User: The target is the BQ5605_C007g04474 protein from Microbotryum: MNAYIVAFKKPEDHPTATDDHISELSKRVEHQGGEIKHVYSSRTMRGFAATMPDALKDEFEANPAIKYVEPDGPVTTQ

The starting antibody Fv, numbered sequentially along each chain, is VH: EVKLHQSGAELVNPGASVKISCKAPGYSLTDALIEWVKQRPGHGLEWIGEIYPKISYTNYNEKFKDKATFTADTSSNTAYMQLSSLTSDDSAVYYCAKSKKFYWGQGTTVTVSS VL: DIELTQSPSSMYASLGERVTITCKASQDIDGSINWFQQKPGKSPKTLIYHSHLLIDGVPSRFSGSGSGQDYSLIISSLEFEDMGIYYCLQDDKFPYTFGGGTKLELK

Backbone model:
Amino acid sequence: MNAYIVAFKKPEDHPTATDDHISELSKRVEHQGGEIKHVYSSRTMRGFAATMPDALKDEFEANPAIKYVEPDGPVTTQ
Amino acid sequence: EVKLHQSGAELVNPGASVKISCKAPGYSLTDALIEWVKQRPGHGLEWIGEIYPKISYTNYNEKFKDKATFTADTSSNTAYMQLSSLTSDDSAVYYCAKSKKFYWGQGTTVTVSS
Amino acid sequence: DIELTQSPSSMYASLGERVTITCKASQDIDGSINWFQQKPGKSPKTLIYHSHLLIDGVPSRFSGSGSGQDYSLIISSLEFEDMGIYYCLQDDKFPYTFGGGTKLELK
Repeated sequence: MNAYIVAFKKPEDHPTATDDHISELSKRVEHQGGEIKHVYSSRTMRGFAATMPDALKDEFEANPAIKYVEPDGPVTTQ
Repeated sequence: EVKLHQSGAELVNPGASVKISCKAPGYSLTDALIEWVKQRPGHGLEWIGEIYPKISYTNYNEKFKDKATFTADTSSNTAYMQLSSLTSDDSAVYYCAKSKKFYWGQGTTVTVSS
Repeated sequence: DIELTQSPSSMYASLGERVTITCKASQDIDGSINWFQQKPGKSPKTLIYHSHLLIDGVPSRFSGSGSGQDYSLIISSLEFEDMGIYYCLQDDKFPYTFGGGTKLELK
């Protein structure tokens, strides 16, 4: 489990980036034993900070709704 | 390192179709967002569109929506781009790339005979 | 479509020199810029994604900065292997678009 920040694209430009899709992804984090630490819902930042397995982080990086995934603090070994 | 492998060069007649393949050994393409890009000397680089097979998502640049068709075959772990009704303007190098970091394939040269 | 204007279109630089290549977008792209290098006869190689994030294995002399409409790729100390053409790409708004390229040559 490592900590990551997950940022989402704007739904007006990327129709896959709906609030329902974000909610679905945050639930997947919890189902895989991760913890949602913070939810960002401002106009300039949509997403969440969470712990998750690196395999899920890699899957999120490929998702068209996601803008980027970056480490939330020091990176530990897997 | 992710490496994408594309099918080989094509020499084709005007009006024909060509299908370019893109493979990622050791990586599941159903979990990949794949970008397709055209490069011609003097015309720079042009984004054709993208495919995310996991949810049957495609998005095409409007300029190419009547030219290019994206498919993926999960059993062979291969993404495809078909180009139809080829003209000399379609002569280019075509790339696939794995988003979001754009790990590029080696390119496929398509030459449409004049 | 978002237009990306790269500057300069070509340049000469000496080994060890600090090199800055710019990319100006026609509208705000919220940091969604990628930088890649292409050598003659080769496919592109991505250096930077999301304006400032370095791809694993890319030398630390490469960095990216900027916000809004104005972005830069910086090579802190030019090496011989850094010769080639540099492109920016925005992936904020469809269709994704590329800059016209910057050719970097040894002085």

Every structure and outcome here is predicted rather than measured. What happens with VH Tyr57Phe and VL Ser32Tyr together?

Model: Predicted affinity falls sharply, so the starting design remains the incumbent. VH Tyr57 in CDR-H2 rests against target Thr16 and Pro64, while VL Ser32 in CDR-L1 grazes target Lys67. The candidate cannot be placed reliably on the target, and the effect of the lost VH hydroxyl cannot be separated from that of the added VL bulk.

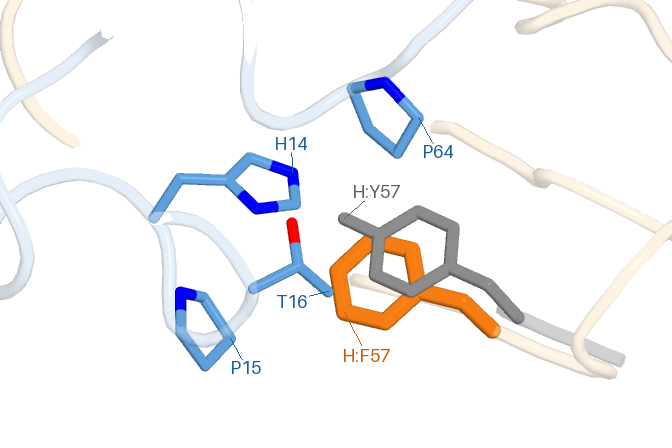
VH Tyr57Phe near target Thr16 and Pro64, with the old side chain gray, the new one orange and target residues blue. Only one of the repeated predictions is pictured each time, with dashes for its possible hydrogen bonds; only those that persist from model to model count as bonds in the text.

User: What about VH Lys100Pro?

Model: It ranks lower and is dropped. This CDR-H3 lysine hydrogen-bonds to the target backbone at Glu61, Asn63 and Ile66, whereas proline only leans against Glu61. Proline cannot donate hydrogen bonds, which probably makes it a poor partner for this stretch of backbone.

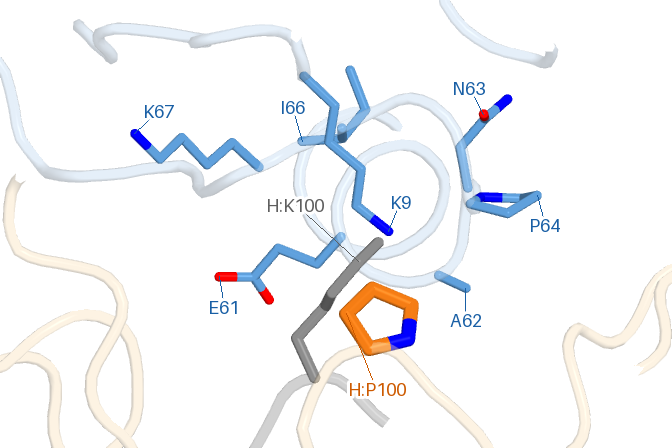
VH Lys100Pro beside target Glu61, Asn63 and Ile66.

User: And VH Lys54Gly with VL Phe94Gly?

Model: Predicted binding is weaker, and the incumbent stays. VH Lys54 in CDR-H2 forms a salt bridge with target Glu59 but lies near the positive Arg28, and VL Phe94 in CDR-L3 lies against target His14. Neither glycine holds a contact, and VL Tyr96 also leaves that histidine. Either substitution could be responsible.

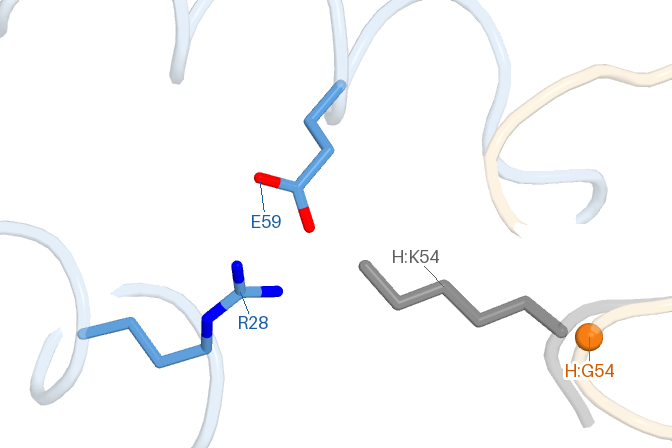
VH Lys54Gly with target Arg28 and Glu59.

User: How does VL Asp92Leu fare?

Model: It is predicted to impair binding and is not kept. The CDR-L3 aspartate hydrogen-bonds through its backbone to target His14, close to the negative Asp13. Leucine removes that charge conflict but loses the bond, only brushing target Asp13 and Lys67. Other binder contacts with target Asp13, His14 and Thr16 also go, suggesting a looser fit along this loop.

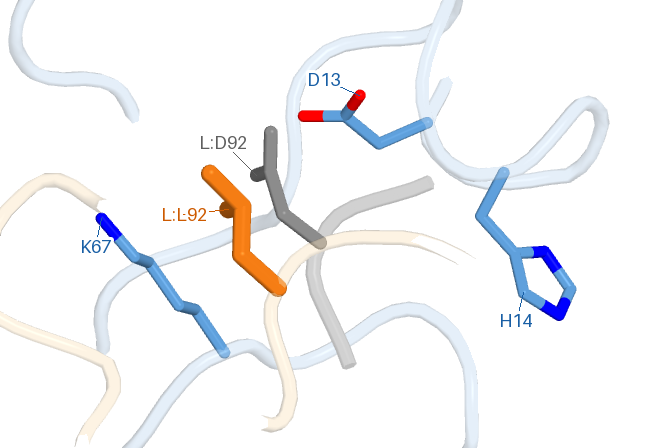
VL Asp92Leu near target Asp13, His14 and Lys67.

User: What does VL Tyr96Asn do?

Model: Predicted affinity is essentially unchanged, and the incumbent keeps its tyrosine. That CDR-L3 residue hydrogen-bonds to target Lys9 and touches His14, while asparagine makes no lasting contact. The bond from VH Lys100 to the backbone of target Glu61 also disappears, so these interactions seem dispensable here.

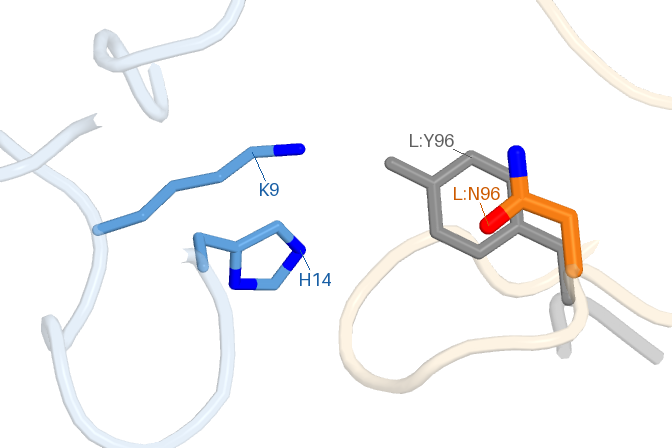
VL Tyr96Asn with target Lys9 and His14.

User: What about VH Ile55Leu plus VH Tyr57Trp?

Model: The modelled interface improves, and this candidate becomes the incumbent. In CDR-H2, Ile55 has no stable contact, but leucine reaches target Thr16 and Pro64. Tryptophan keeps the tyrosine's contacts with those residues and adds target Pro15. Prolines offer nonpolar faces to leucines and aromatic rings, so fuller coverage plausibly helps, though neither substitution is tested alone. The backbone of VL Asp91 also gains a hydrogen bond to target Lys9.

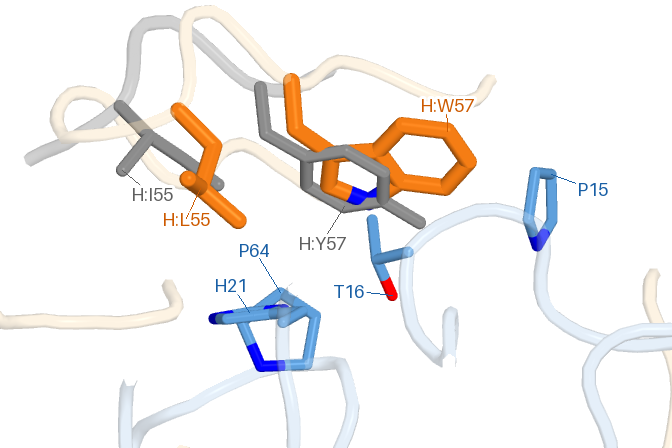
VH Ile55Leu and Tyr57Trp beside target Pro15, Thr16 and Pro64.

User: From there, how do VH Tyr52Asn and VL Tyr49Phe compare?

Model: The pair ranks far lower and is discarded. VH Tyr52 in CDR-H2 sits against target Asn63 and Pro64. VL Tyr49, a framework residue, touches target Tyr68 and hydrogen-bonds to Glu61 and the Val69 backbone. The candidate has no dependable pose, and losing either the VH ring or the VL hydroxyl might explain that.

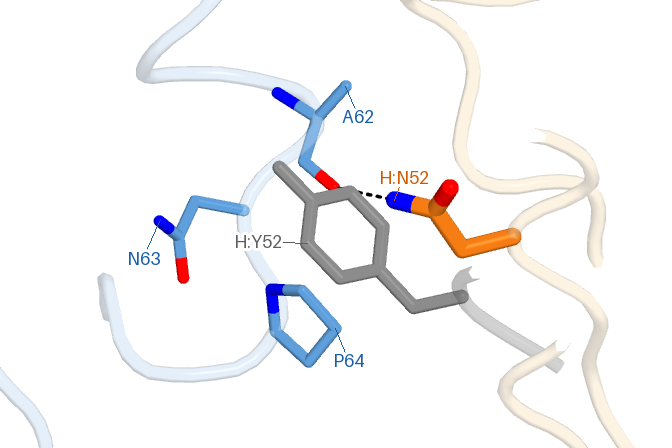
VH Tyr52Asn near target Ala62, Asn63 and Pro64.

User: And VL Tyr49Leu alone?

Model: Predicted binding is much weaker, so tyrosine stays. No reliable arrangement emerges with leucine. It lacks both the hydroxyl for bonding to target Glu61 and Val69 and the ring that meets Tyr68, suggesting that hydrophobicity alone is not enough at this framework position.

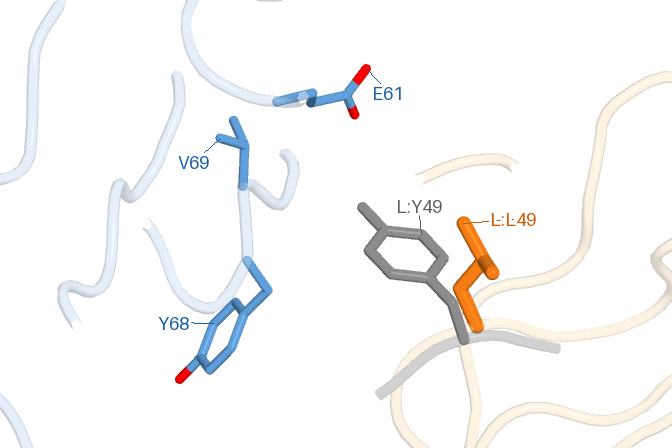
VL Tyr49Leu with target Glu61, Tyr68 and Val69.

User: What happens with VH Lys100Arg?

Model: Predicted affinity falls steeply, and lysine is retained. In the incumbent it bonds to the target backbone at Glu61, Asn63 and Ile66 and nestles against Ile66. With arginine, the complex is too uncertain to read. Since the charge is preserved, the longer side chain and broad guanidinium group may simply not fit.

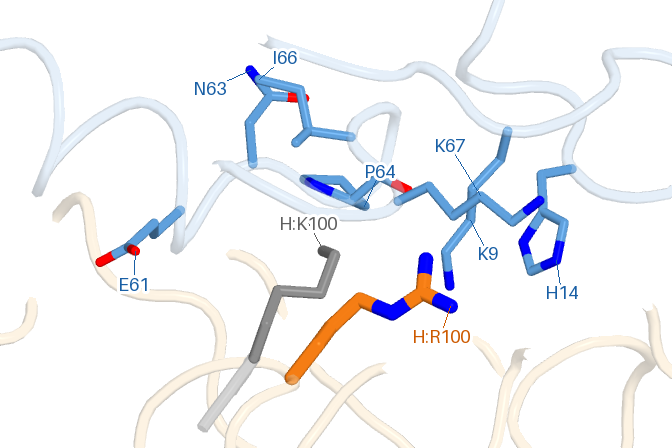
VH Lys100Arg overlaid on the incumbent's pose, with target Glu61, Asn63 and Ile66.

User: How about VH Asp31Gln with VL Phe94Trp?

Model: The modelled interface deteriorates badly, and neither is kept. VH Asp31 in CDR-H1 contacts target Glu59 despite their like charges, while glutamine only skims Glu59 and Ala62. VL Trp94 still meets target His14, but VH Leu55 loses target Pro64, and VH Trp57 loses target Pro15 and Thr16. That disturbed packing may be the cost, though it cannot be assigned to either substitution.

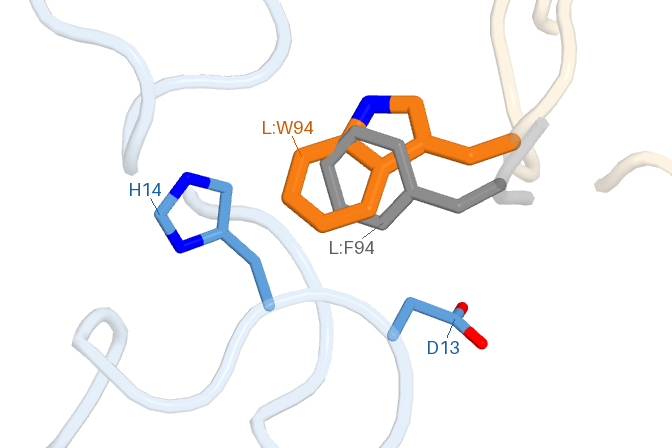
VL Phe94Trp beside target Asp13 and His14.

User: And VL Phe94Ile by itself?

Model: It ranks far lower, leaving the incumbent in place. Phenylalanine lies against target His14, whereas the isoleucine candidate finds no trustworthy placement. A flat ring probably suits the histidine better than a branched aliphatic side chain. The candidates carrying glycine or tryptophan here are consistent with a preference for phenylalanine, although each includes another substitution.

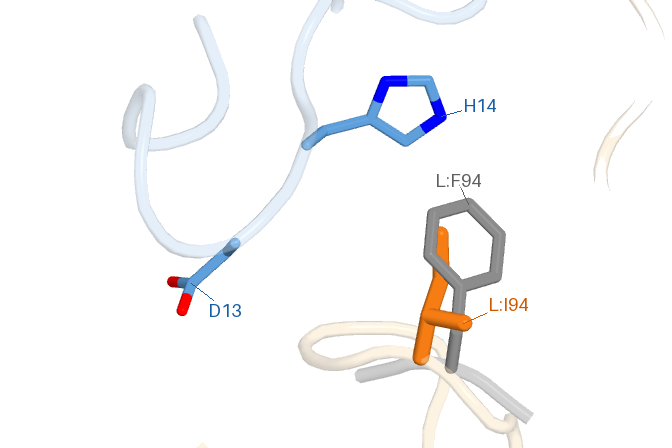
VL Phe94Ile beside target Asp13 and His14.

User: What does VL Asp30Asn do?

Model: It is predicted to impair binding severely and is rejected. This CDR-L1 aspartate makes a backbone hydrogen bond and a salt bridge with target Lys67. Asparagine, similar in size but neutral, keeps only the hydrogen bond, which points to the charge as important. VH Lys100 also loses its packing against target Ile66, and VL Asp91 its backbone bond to target Lys9.

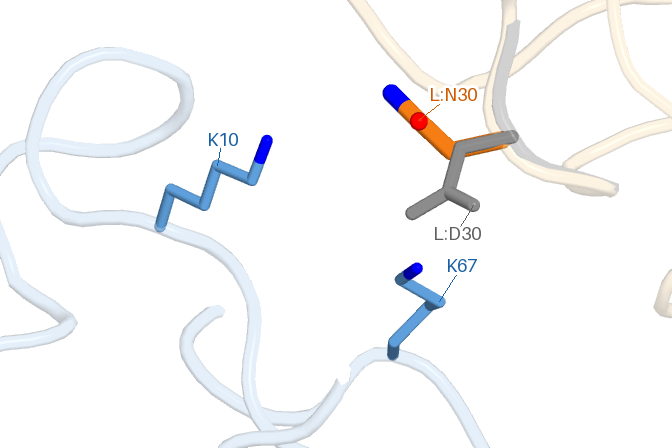
VL Asp30Asn near target Lys10 and Lys67.

User: What about VH Lys54Gly with VL Ser32Asp?

Model: Predicted affinity rises, and both substitutions enter the incumbent. Where serine scarcely reaches target Lys67, VL Asp32 presses against it and forms salt bridges with it and Lys9. VH Gly54 gives up the bridge to target Glu59 but escapes the like charge of Arg28. Hydrogen bonds from VH Lys100 to target Asn63 and from VL Tyr96 to target Lys9 are lost. The new charge pairing is a plausible cause of the gain, but the aspartate is not tested alone.

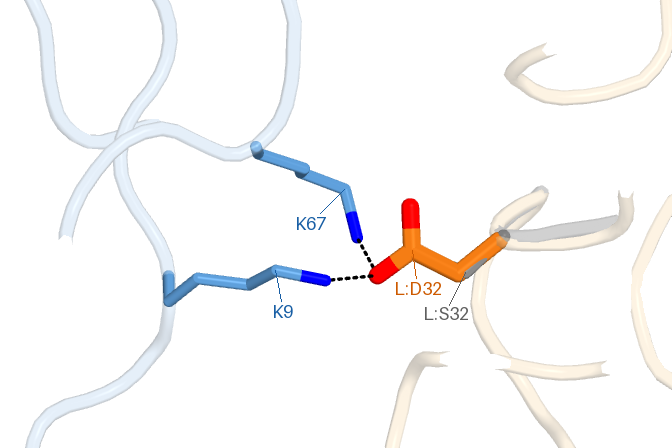
VL Ser32Asp with target Lys9 and Lys67.

User: How does VH Ser99Gly fare?

Model: Predicted binding is stronger, and the glycine is carried forward. Either residue at this CDR-H3 position only grazes target Glu61 and Ala62, so its own contacts do not explain the result. VH Tyr52 gains a hydrogen bond to target Asn63, perhaps because glycine lets the loops settle differently.

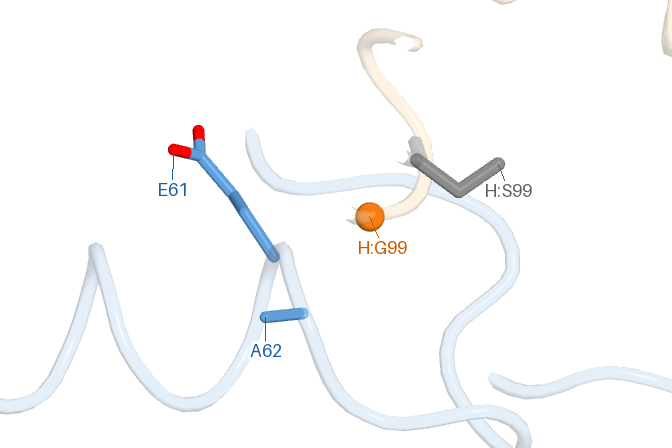
VH Ser99Gly near target Glu61 and Ala62.

User: And VH Tyr52His with VL Tyr49Ala?

Model: The modelled interface deteriorates greatly, so the incumbent stands. VH His52 still touches target Pro64 but loses the tyrosine's packing and hydrogen bond with Asn63. VL Ala49 reaches neither target Tyr68 nor Val69, and VH Leu33 loses its backbone bond to target Ala62. Both smaller side chains shed contacts, so both may contribute.

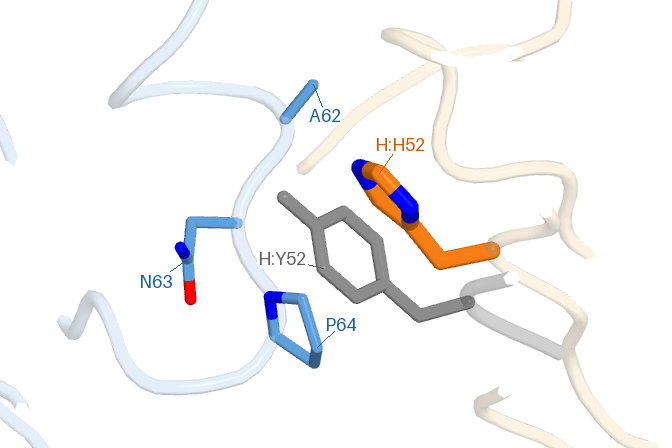
VH Tyr52His near target Ala62, Asn63 and Pro64.

User: What about VH Tyr52His with VL Tyr96Gln?

Model: This candidate ranks far lower and is set aside. In the incumbent, VH Tyr52 engages target Asn63 and Pro64, and VL Tyr96 meets target His14, but the candidate yields no credible pose for comparison. The earlier tolerance of VL Tyr96Asn casts suspicion on VH His52, though that involves a different side chain in a different background.

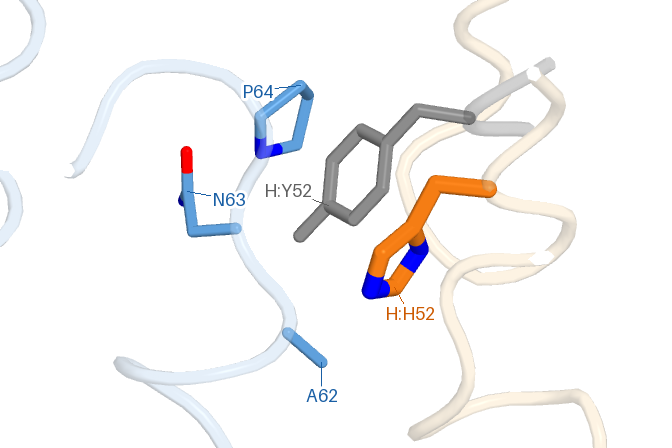
VH Tyr52His with target Ala62, Asn63 and Pro64.

User: Which design ranks highest overall?

Model: The incumbent carrying VH Lys54Gly, Ile55Leu, Tyr57Trp and Ser99Gly with VL Ser32Asp. It ranks far higher than the starting design, and its interface is confidently predicted.

Its sequence is VH: EVKLHQSGAELVNPGASVKISCKAPGYSLTDALIEWVKQRPGHGLEWIGEIYPGLSWTNYNEKFKDKATFTADTSSNTAYMQLSSLTSDDSAVYYCAKGKKFYWGQGTTVTVSS VL: DIELTQSPSSMYASLGERVTITCKASQDIDGDINWFQQKPGKSPKTLIYHSHLLIDGVPSRFSGSGSGQDYSLIISSLEFEDMGIYYCLQDDKFPYTFGGGTKLELK

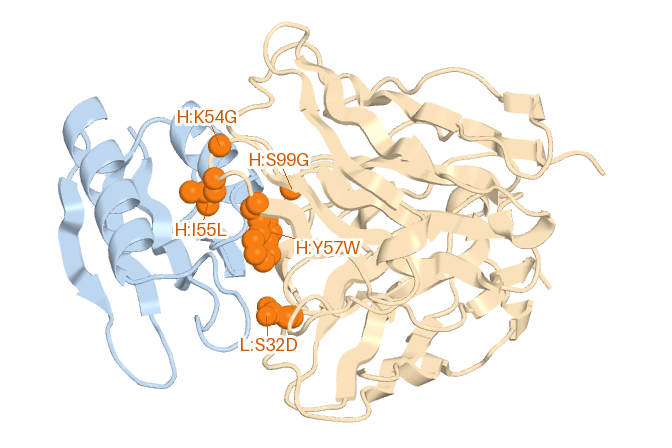
The whole final complex, with the target pale blue, the binder pale orange and side chains that differ from the start as orange spheres.

User: What does this target want from a binder?

Model: The predictions favor acidic side chains facing target Lys9 and Lys67, supplied by VL Asp30, Asp32 and Asp91, with the clearest evidence at Asp30. They also favor broad nonpolar coverage of target Pro15, Thr16 and Pro64 by VH Leu55 and Trp57, alongside VH Tyr52 at target Asn63 and Pro64. In CDR-H3, they prefer lysine at VH 100, against target Glu61 and Ile66, and glycine at VH 99. Aromatic rings suit VL 49, where tyrosine meets target Tyr68 and the Val69 backbone, and VL 94, where phenylalanine meets target His14.

The predictions argue against neutralizing VL Asp30, putting leucine at VL 92, trading the VL 49 or 94 rings for aliphatic side chains, and placing proline or even arginine at VH 100. Replacing VH Tyr52 also looks risky, although that evidence comes only from paired substitutions. VL Tyr96 and VH Lys54 appear less essential, since each can lose its contacts in some candidate without weakening predicted binding.